Scientist: The target is an OB-fold nucleic acid binding protein of the tRNA/helicase type from Stackebrandtia, possibly just one domain. The site lies mostly on its strands, with some adjoining loops.

Target: MPEHNRRRWAEILRRLTASEEDLYADQVRAESAKSGCRSCDSLERGVVAKVSGRITTVTFTPVATMPVLEAELYDGTSTVVLAWLGRRRIVGIEPGRRLIAAGRVAIRDEDRRVIYNPWYEIADTGG

Starting nanobody: EVQLVESGGGLVQAGGSLRLSCVASGIDLSNEHMAWYRQPPGNERDWVATIFEDLTNYADSVKGRFTVSRDNAKNTLYLQMNSLEPEDTATYYCWDDDREIWGQGTLVTVSS

A model of the two together, with the target as the first chain:
Amino acid sequence: MPEHNRRRWAEILRRLTASEEDLYADQVRAESAKSGCRSCDSLERGVVAKVSGRITTVTFTPVATMPVLEAELYDGTSTVVLAWLGRRRIVGIEPGRRLIAAGRVAIRDEDRRVIYNPWYEIADTGG
Amino acid sequence: EVQLVESGGGLVQAGGSLRLSCVASGIDLSNEHMAWYRQPPGNERDWVATIFEDLTNYADSVKGRFTVSRDNAKNTLYLQMNSLEPEDTATYYCWDDDREIWGQGTLVTVSS
């Protein structure tokens, strides 16, 4: 195949994939827009904020005296890590669930937004 | 210089009630993200309740029986514990999430 055709196909696939990502981000942003909530991309060190979004990943890190459960929350703009100290599992905290969380924002590893031991409420999805 | 001091623990019969206090010095609790933890004898320290502004969360094992609150005028966090069970026996600690400091703990023993 000519190199021009191969590049054209790669370009088409890239555009299709980007469009789907943009649509998903728009959908999540619309679902996450709530009165009193800050967008994840606006969170700065030390800010007290309420955020709304969907859980994308959940990880558990065993630590000698206090386990840590982490969830990444995506709101269509960016992510924030929710870290619960002393918890192994929280019923309802699983990928795909909608969540409202609140707390003070910390910065981990120079660029990761984290809220430790956030207050949270599991939100039902309309669909 | 910043200190959290718990009090109000003691021996109580099952079905009884206690109110724990956590008095802060060197900080103003009114805007702090606070929690109660407990450590049963020989076990890990377990989360009990969180308070952030007026929002609260509780562990399933204490929901409906325990209530966290604060009195800003007294700079004090409270844990009201009702319908106590022997499995609630633990040292209870107050924790400030924002400053990452623990109190020294207060022992609660629930007898049958």

Colleague: Every structure and outcome here is computed from modelled complexes, not measured. Numbering is sequential along each chain, not an antibody scheme. Each mutant is built on and compared with the incumbent, the best design so far.

Scientist: In CDR2, Phe52 rests against target Val48, Ala102 and Gly103, while Asn57 touches target Trp119 and hydrogen-bonds to the Tyr120 backbone. Evaluate F52L with N57D: better binder, worse binder, or equivalent?

Colleague: Predicted to be about equivalent, so the incumbent stays. Leu52 meets target Val48, Gly103 and Arg104, and Asp57 only grazes target Tyr120. Backbone hydrogen bonds form to target Arg104 and Thr65, perhaps offsetting those lost at Trp119 and Tyr120.

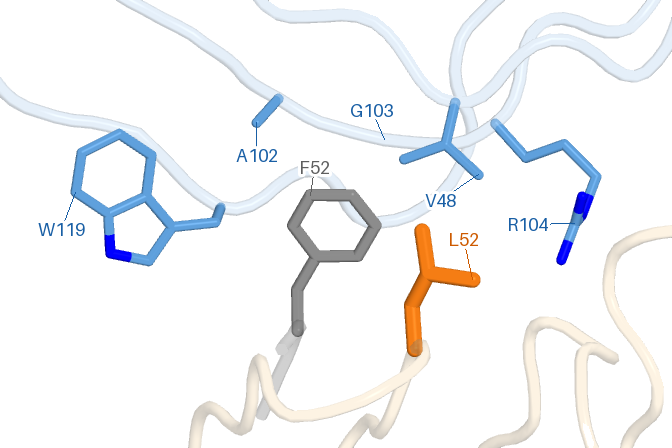
F52L near target Val48, Gly103 and Arg104, with the old side chain gray, the new one orange and target residues blue. In every panel, a dashed line is a polar contact in that particular model; the discussion ignores those that don't recur across predictions.

Scientist: His33 in CDR1 contacts target Asn117 and Pro118, hydrogen-bonding to the former's backbone. In CDR2, Thr56's backbone bonds to target Trp119. How do H33T and T56S affect the bound state?

Colleague: The modelled bound state is stabilised, and both mutations carry forward. Ser56 keeps the backbone bond and Thr33 only brushes the target. In CDR3, Trp95 gains contact with target Leu85 and Asn117, while Asp97 trades Asn117 for a salt bridge to target Arg104. A smaller residue 33 may let CDR3 settle better.

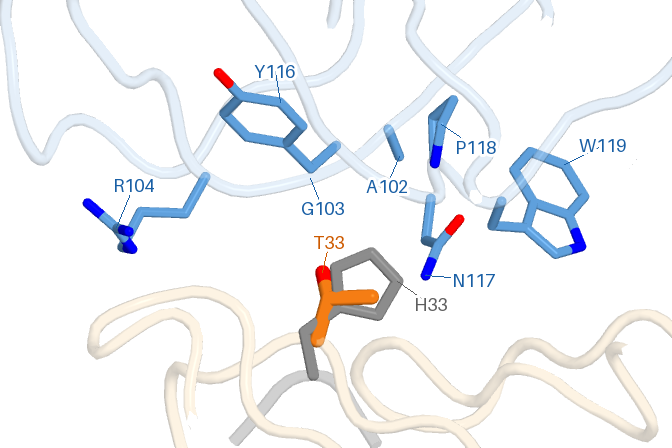
H33T near target Arg104, Tyr116, Asn117 and Pro118.

Scientist: Binder Asp97 has that salt bridge, and Asn57 still bonds to target Tyr120. What do N57D and D97Q do to affinity?

Colleague: They lower predicted affinity sharply, and no reliable pose emerges. Losing the charge facing target Arg104 is a plausible cause, though the mutations are not separated.

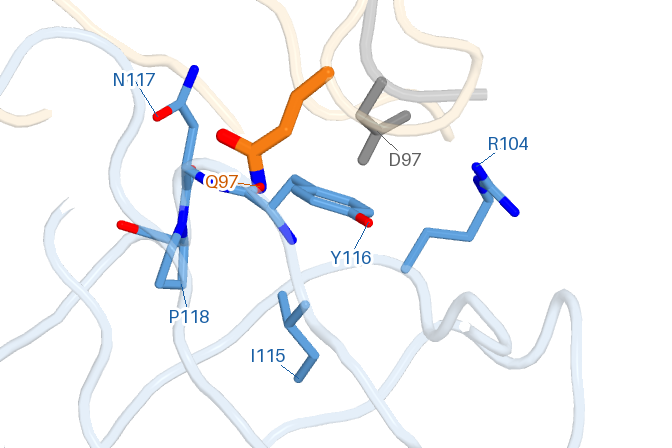
D97Q laid onto the earlier design's pose, near target Arg104, Tyr116 and Asn117.

Scientist: L55R changes a CDR2 leucine lying against target Trp119, and D97I replaces the aspartate paired with target Arg104. Where does this mutant land relative to the incumbent?

Colleague: Far below it in the predictions, with no dependable placement. Isoleucine cannot form the salt bridge, and arginine may suit the tryptophan's surface less well than leucine does.

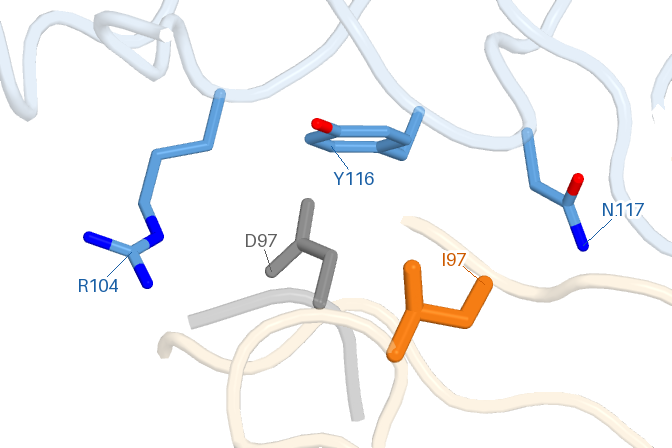
D97I near target Arg104, Tyr116 and Asn117.

Scientist: Binder Leu55 and Asn57 both touch target Trp119, and Asn57 also holds Tyr120. Is L55Y with N57Y better, worse or equivalent?

Colleague: A much worse binder is predicted. The pose is too uncertain to read contacts from, but the added rings may crowd target Trp119.

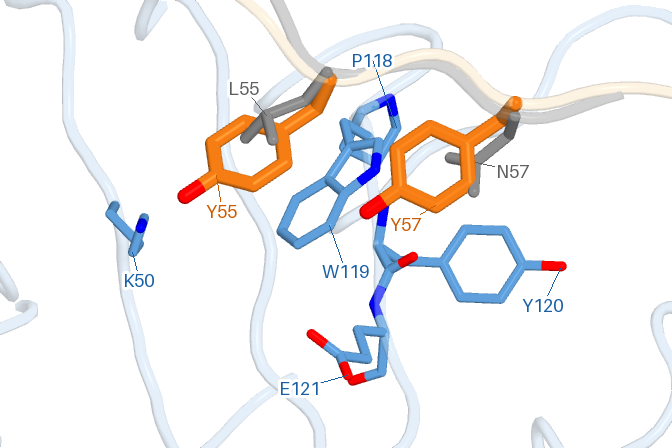
L55Y and N57Y laid onto the earlier design's pose, near target Trp119 and Tyr120.

Scientist: Binder Phe52 covers target Val48, Ala102 and Gly103, and Asp98 in CDR3 forms a salt bridge with target Arg104. How would you characterise the impact of F52L with D98E?

Colleague: The computed bound state is stabilised, making this the incumbent. Leu52 retains target Val48 and Ala102. Glu98 touches target Arg104 without the salt bridge, and binder Asp97 now also nestles against that arginine. F52L appeared earlier in a neutral pair, so neither mutation earns sole credit, and the contacts offer no clear explanation.

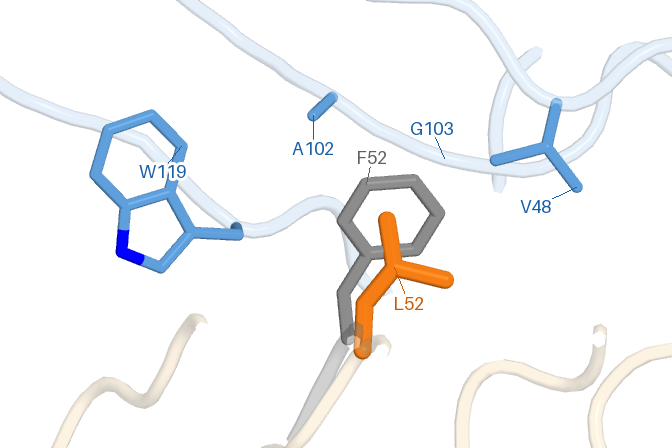
F52L near target Val48, Ala102 and Gly103.

Scientist: Binder Thr33 skims target Gly103, Arg104, Tyr116 and Asn117, while Asp97 pairs with that arginine. What happens to affinity with T33Q and D97Q?

Colleague: It is predicted to fall steeply. Gln33 hydrogen-bonds to the backbone of target Arg104, Tyr116 and Asn117, and Gln97 touches Tyr116. However, the salt bridge disappears, as do CDR2's bonds to target Trp119 and Tyr120. The new bonds apparently cannot repay those losses.

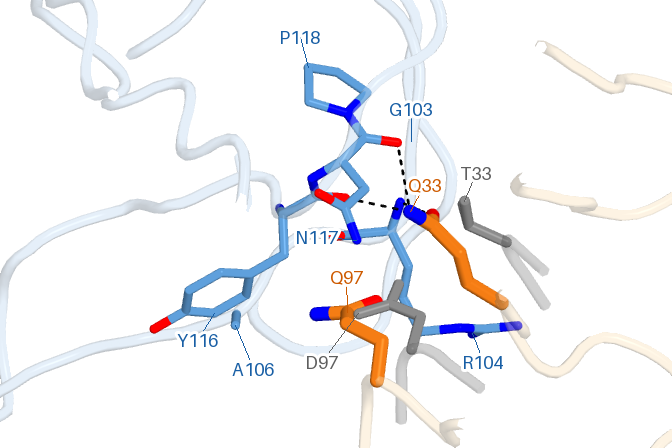
T33Q and D97Q near target Arg104, Tyr116 and Asn117.

Scientist: L55M and N57D change the CDR2 side chains on target Trp119, including the one bonded to the Tyr120 backbone. Where does that mutant land?

Colleague: Above the incumbent in the predictions, so both are kept. Met55 and Asp57 still contact target Trp119, although CDR2's hydrogen bonds to it and Tyr120 go. Binder Asn31 gains a backbone bond to target Arg104, and framework Glu44 reaches target Thr65 and Pro67. Flexible methionine may permit a better seating, since N57D brought no gain with its earlier partners.

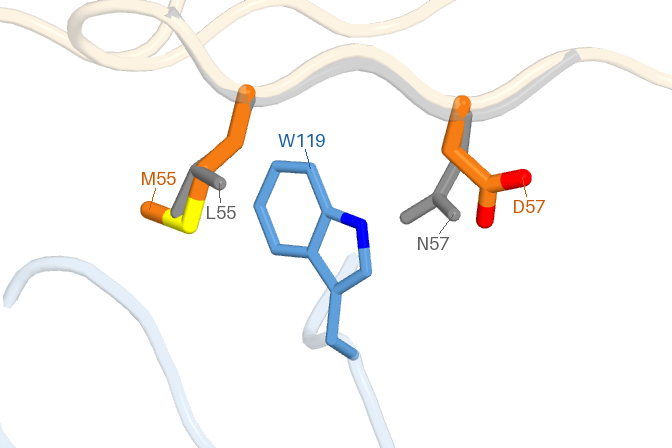
L55M and N57D beside target Trp119, with the old binder laid onto the new pose.

Scientist: In CDR3, Asp97 now touches target Tyr116 as well as bridging to Arg104, and Glu100 hydrogen-bonds to that tyrosine. Evaluate D97E with E100D.

Colleague: A far worse binder, by prediction. Glu97 touches target Tyr116 but loses Arg104, and Asp100 has no lasting contact. Both charges are preserved, which suggests that side-chain length matters here.

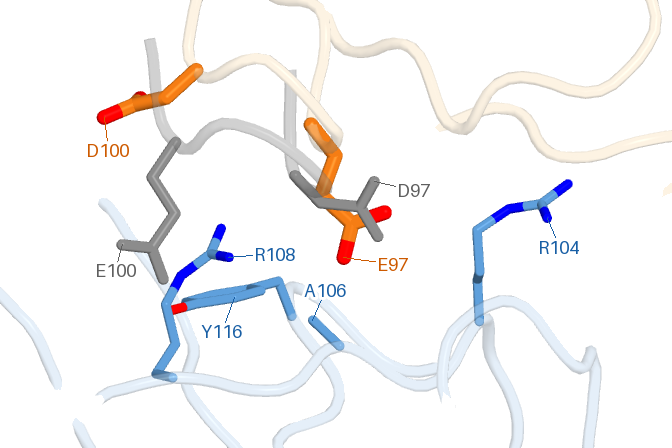
D97E and E100D near target Arg104, Arg108 and Tyr116.

Scientist: In CDR1, Asp28 makes no consistent contact and Thr33 grazes target Arg104 and Tyr116. How do D28T and T33Q affect the bound state?

Colleague: It is strongly destabilised in the model. Thr28 stays unengaged, while Gln33 bonds to the backbone of target Arg104 and Tyr116. In CDR2, Thr50 loses its hydrogen bond to target Asn117 and Leu52 leaves target Arg104, so glutamine may be displacing its neighbours.

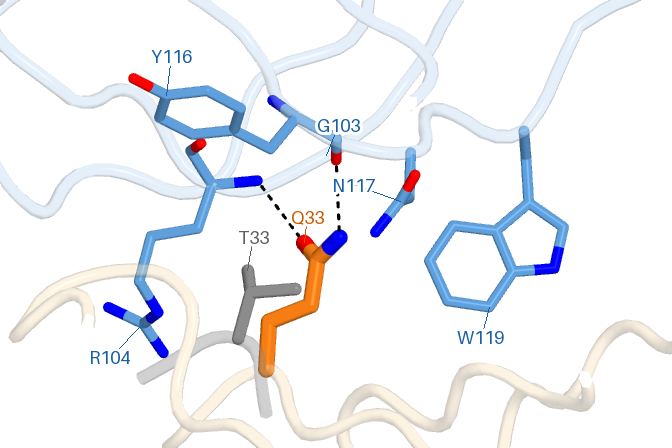
T33Q near target Arg104, Tyr116 and Asn117.

Scientist: On this incumbent, Thr33 lightly meets target Arg104 and Tyr116, and Asp97 engages both. What do T33Q and D97Q do to affinity here?

Colleague: They greatly lower the expected affinity. Both glutamines bond to target Arg104's backbone, but the salt bridge from position 97 goes. So do binder Thr50's bond to target Asn117 and binder Glu98's bridge to target Arg45. Neutral hydrogen bonds seem a poor substitute.

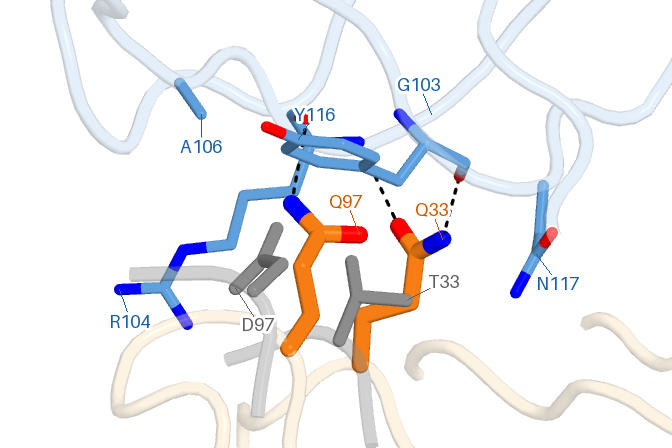
T33Q and D97Q near target Gly103, Arg104 and Tyr116.

Scientist: Glu32 in CDR1 brushes target Arg104, and Ser56 now just skims target Trp119. Where does E32S with S56T land?

Colleague: Below the incumbent, as modelled. Ser32 loses touch, and Thr56 remains marginal. Binder Thr50 and Glu98 again lose their bonds to target Asn117 and Arg45, respectively, so the cost may be indirect.

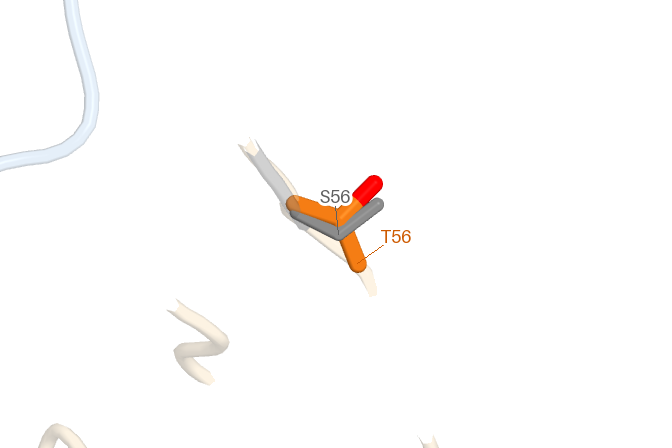
S56T, with the old binder laid onto the new pose and no target residue close enough to draw.

Scientist: Arg99 in CDR3 has no stable target partner, and Ser56 has only that light touch on target Trp119. Is S56T with R99Y better, worse or equivalent?

Colleague: Predicted to be worse. Neither new side chain gains a contact. Binder Met55 and Trp95 pick up some packing, but Asn31 loses its bond to target Arg104, and Glu44 leaves target Thr65 and Pro67. Threonine's branching might shift CDR2, though S56T is never seen alone.

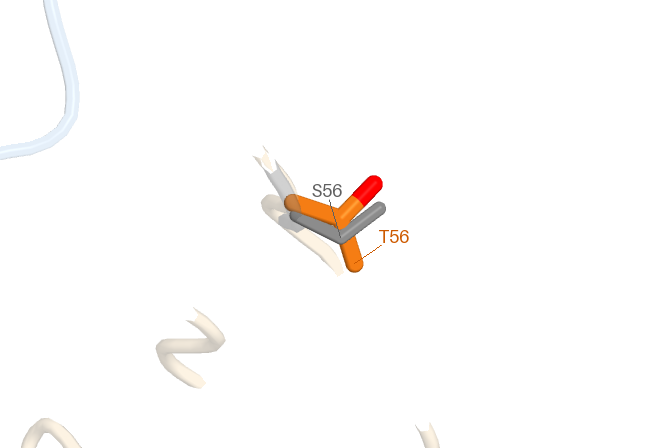
S56T, with the old binder overlaid on the new pose and no target residue within drawing range.

Scientist: Binder Thr33 sits lightly by target Arg104 and Tyr116, as Ser56 does by target Trp119. What is the impact of T33Q with S56T on the bound state?

Colleague: The predicted complex is greatly destabilised. Gln33 bonds to the target backbone, and Thr56's backbone bonds to target Trp119. Yet binder Thr50 loses its bond to target Asn117, and Glu100 its packing against target Tyr116. Every mutant containing Gln33 fares far worse, suggesting it is too long for this spot.

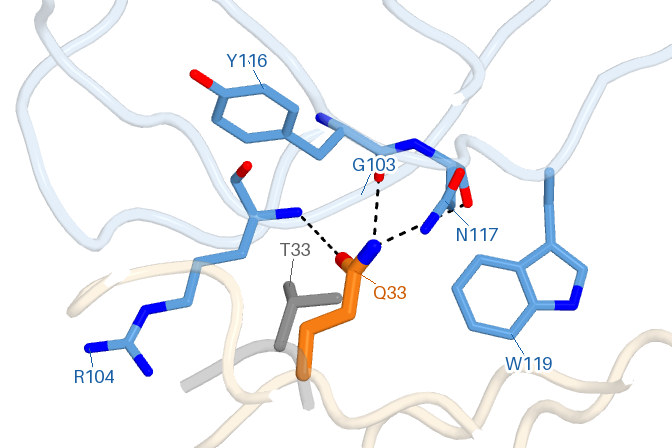
T33Q near target Arg104, Tyr116, Asn117 and Trp119.

Scientist: Asn31 in CDR1 bonds through its backbone to target Arg104, and Asp57 leans on target Trp119. What do N31S and D57E do to affinity?

Colleague: Computed affinity drops heavily, with no trustworthy pose to explain why. Serine could in principle keep a backbone bond, so the longer glutamate is a tentative suspect.

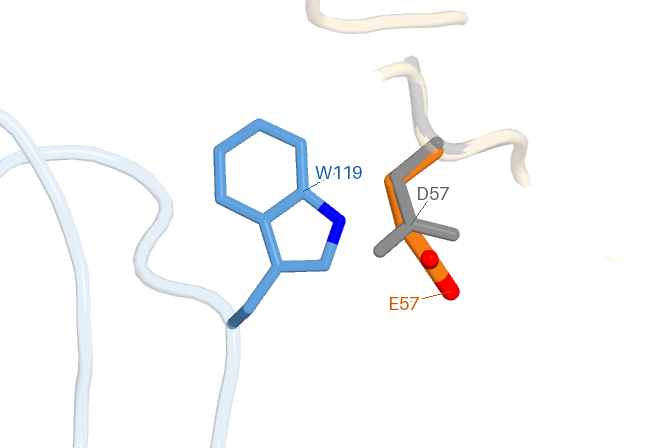
D57E laid onto the earlier design's pose, beside target Trp119.

Scientist: Binder Met55 lies against target Trp119, which Ser56 grazes. Where does M55R with S56F land?

Colleague: Far below the incumbent in the predictions, without a settled pose. Both mutants with Arg55 fare badly, hinting that charge is unwelcome there, though bulky Phe56 could also interfere.

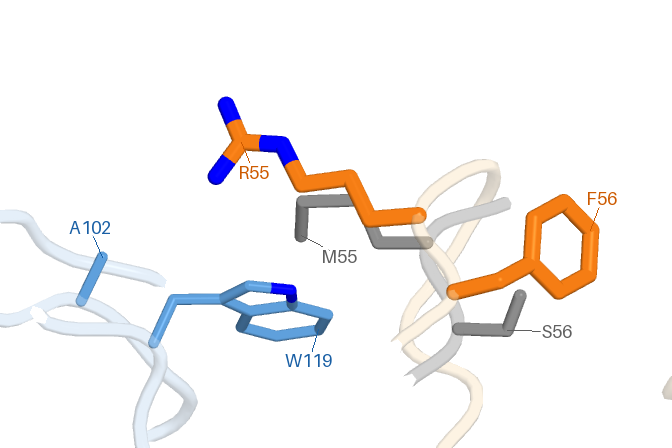
M55R and S56F near target Ala102 and Trp119.

Scientist: Which design is best overall?

Colleague: The one carrying H33T, F52L, L55M, T56S, N57D and D98E. It is predicted to bind far better than the start, with a confidently modelled interface.

Final design: EVQLVESGGGLVQAGGSLRLSCVASGIDLSNETMAWYRQPPGNERDWVATILEDMSDYADSVKGRFTVSRDNAKNTLYLQMNSLEPEDTATYYCWDDEREIWGQGTLVTVSS

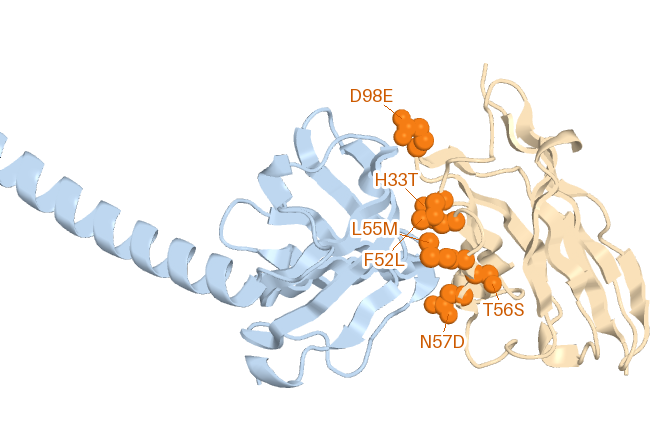
The final complex, with the target pale blue, the binder pale orange and side chains that differ from the start as orange spheres.

Scientist: What does this target want from a binder?

Colleague: The predictions favor an acidic CDR3 with suitable reach: Asp97 pairing with target Arg104, Glu98 with target Arg45 and Arg104, and Glu100 hydrogen-bonding to target Tyr116. In CDR2, they favor medium-sized hydrophobic side chains, Leu52 over target Val48 and Met55 on target Trp119, alongside compact Ser56 and Asp57. A small Thr33 seems to leave binder Thr50 free to bond with target Asn117. Binder Trp95 and framework Tyr37, Trp47 and Trp102 supply aromatic contacts to target Met66 and Leu85 through Arg87, while binder Glu44 pairs with target Arg88.

Because the mutations come in pairs, individual preferences are inferences. Still, the predictions argue against replacing binder Asp97, and against glutamine at 33, arginine at 55 or larger side chains at 56 and 57. They favor preserving the existing salt bridges and packing over adding hydrogen bonds at their expense.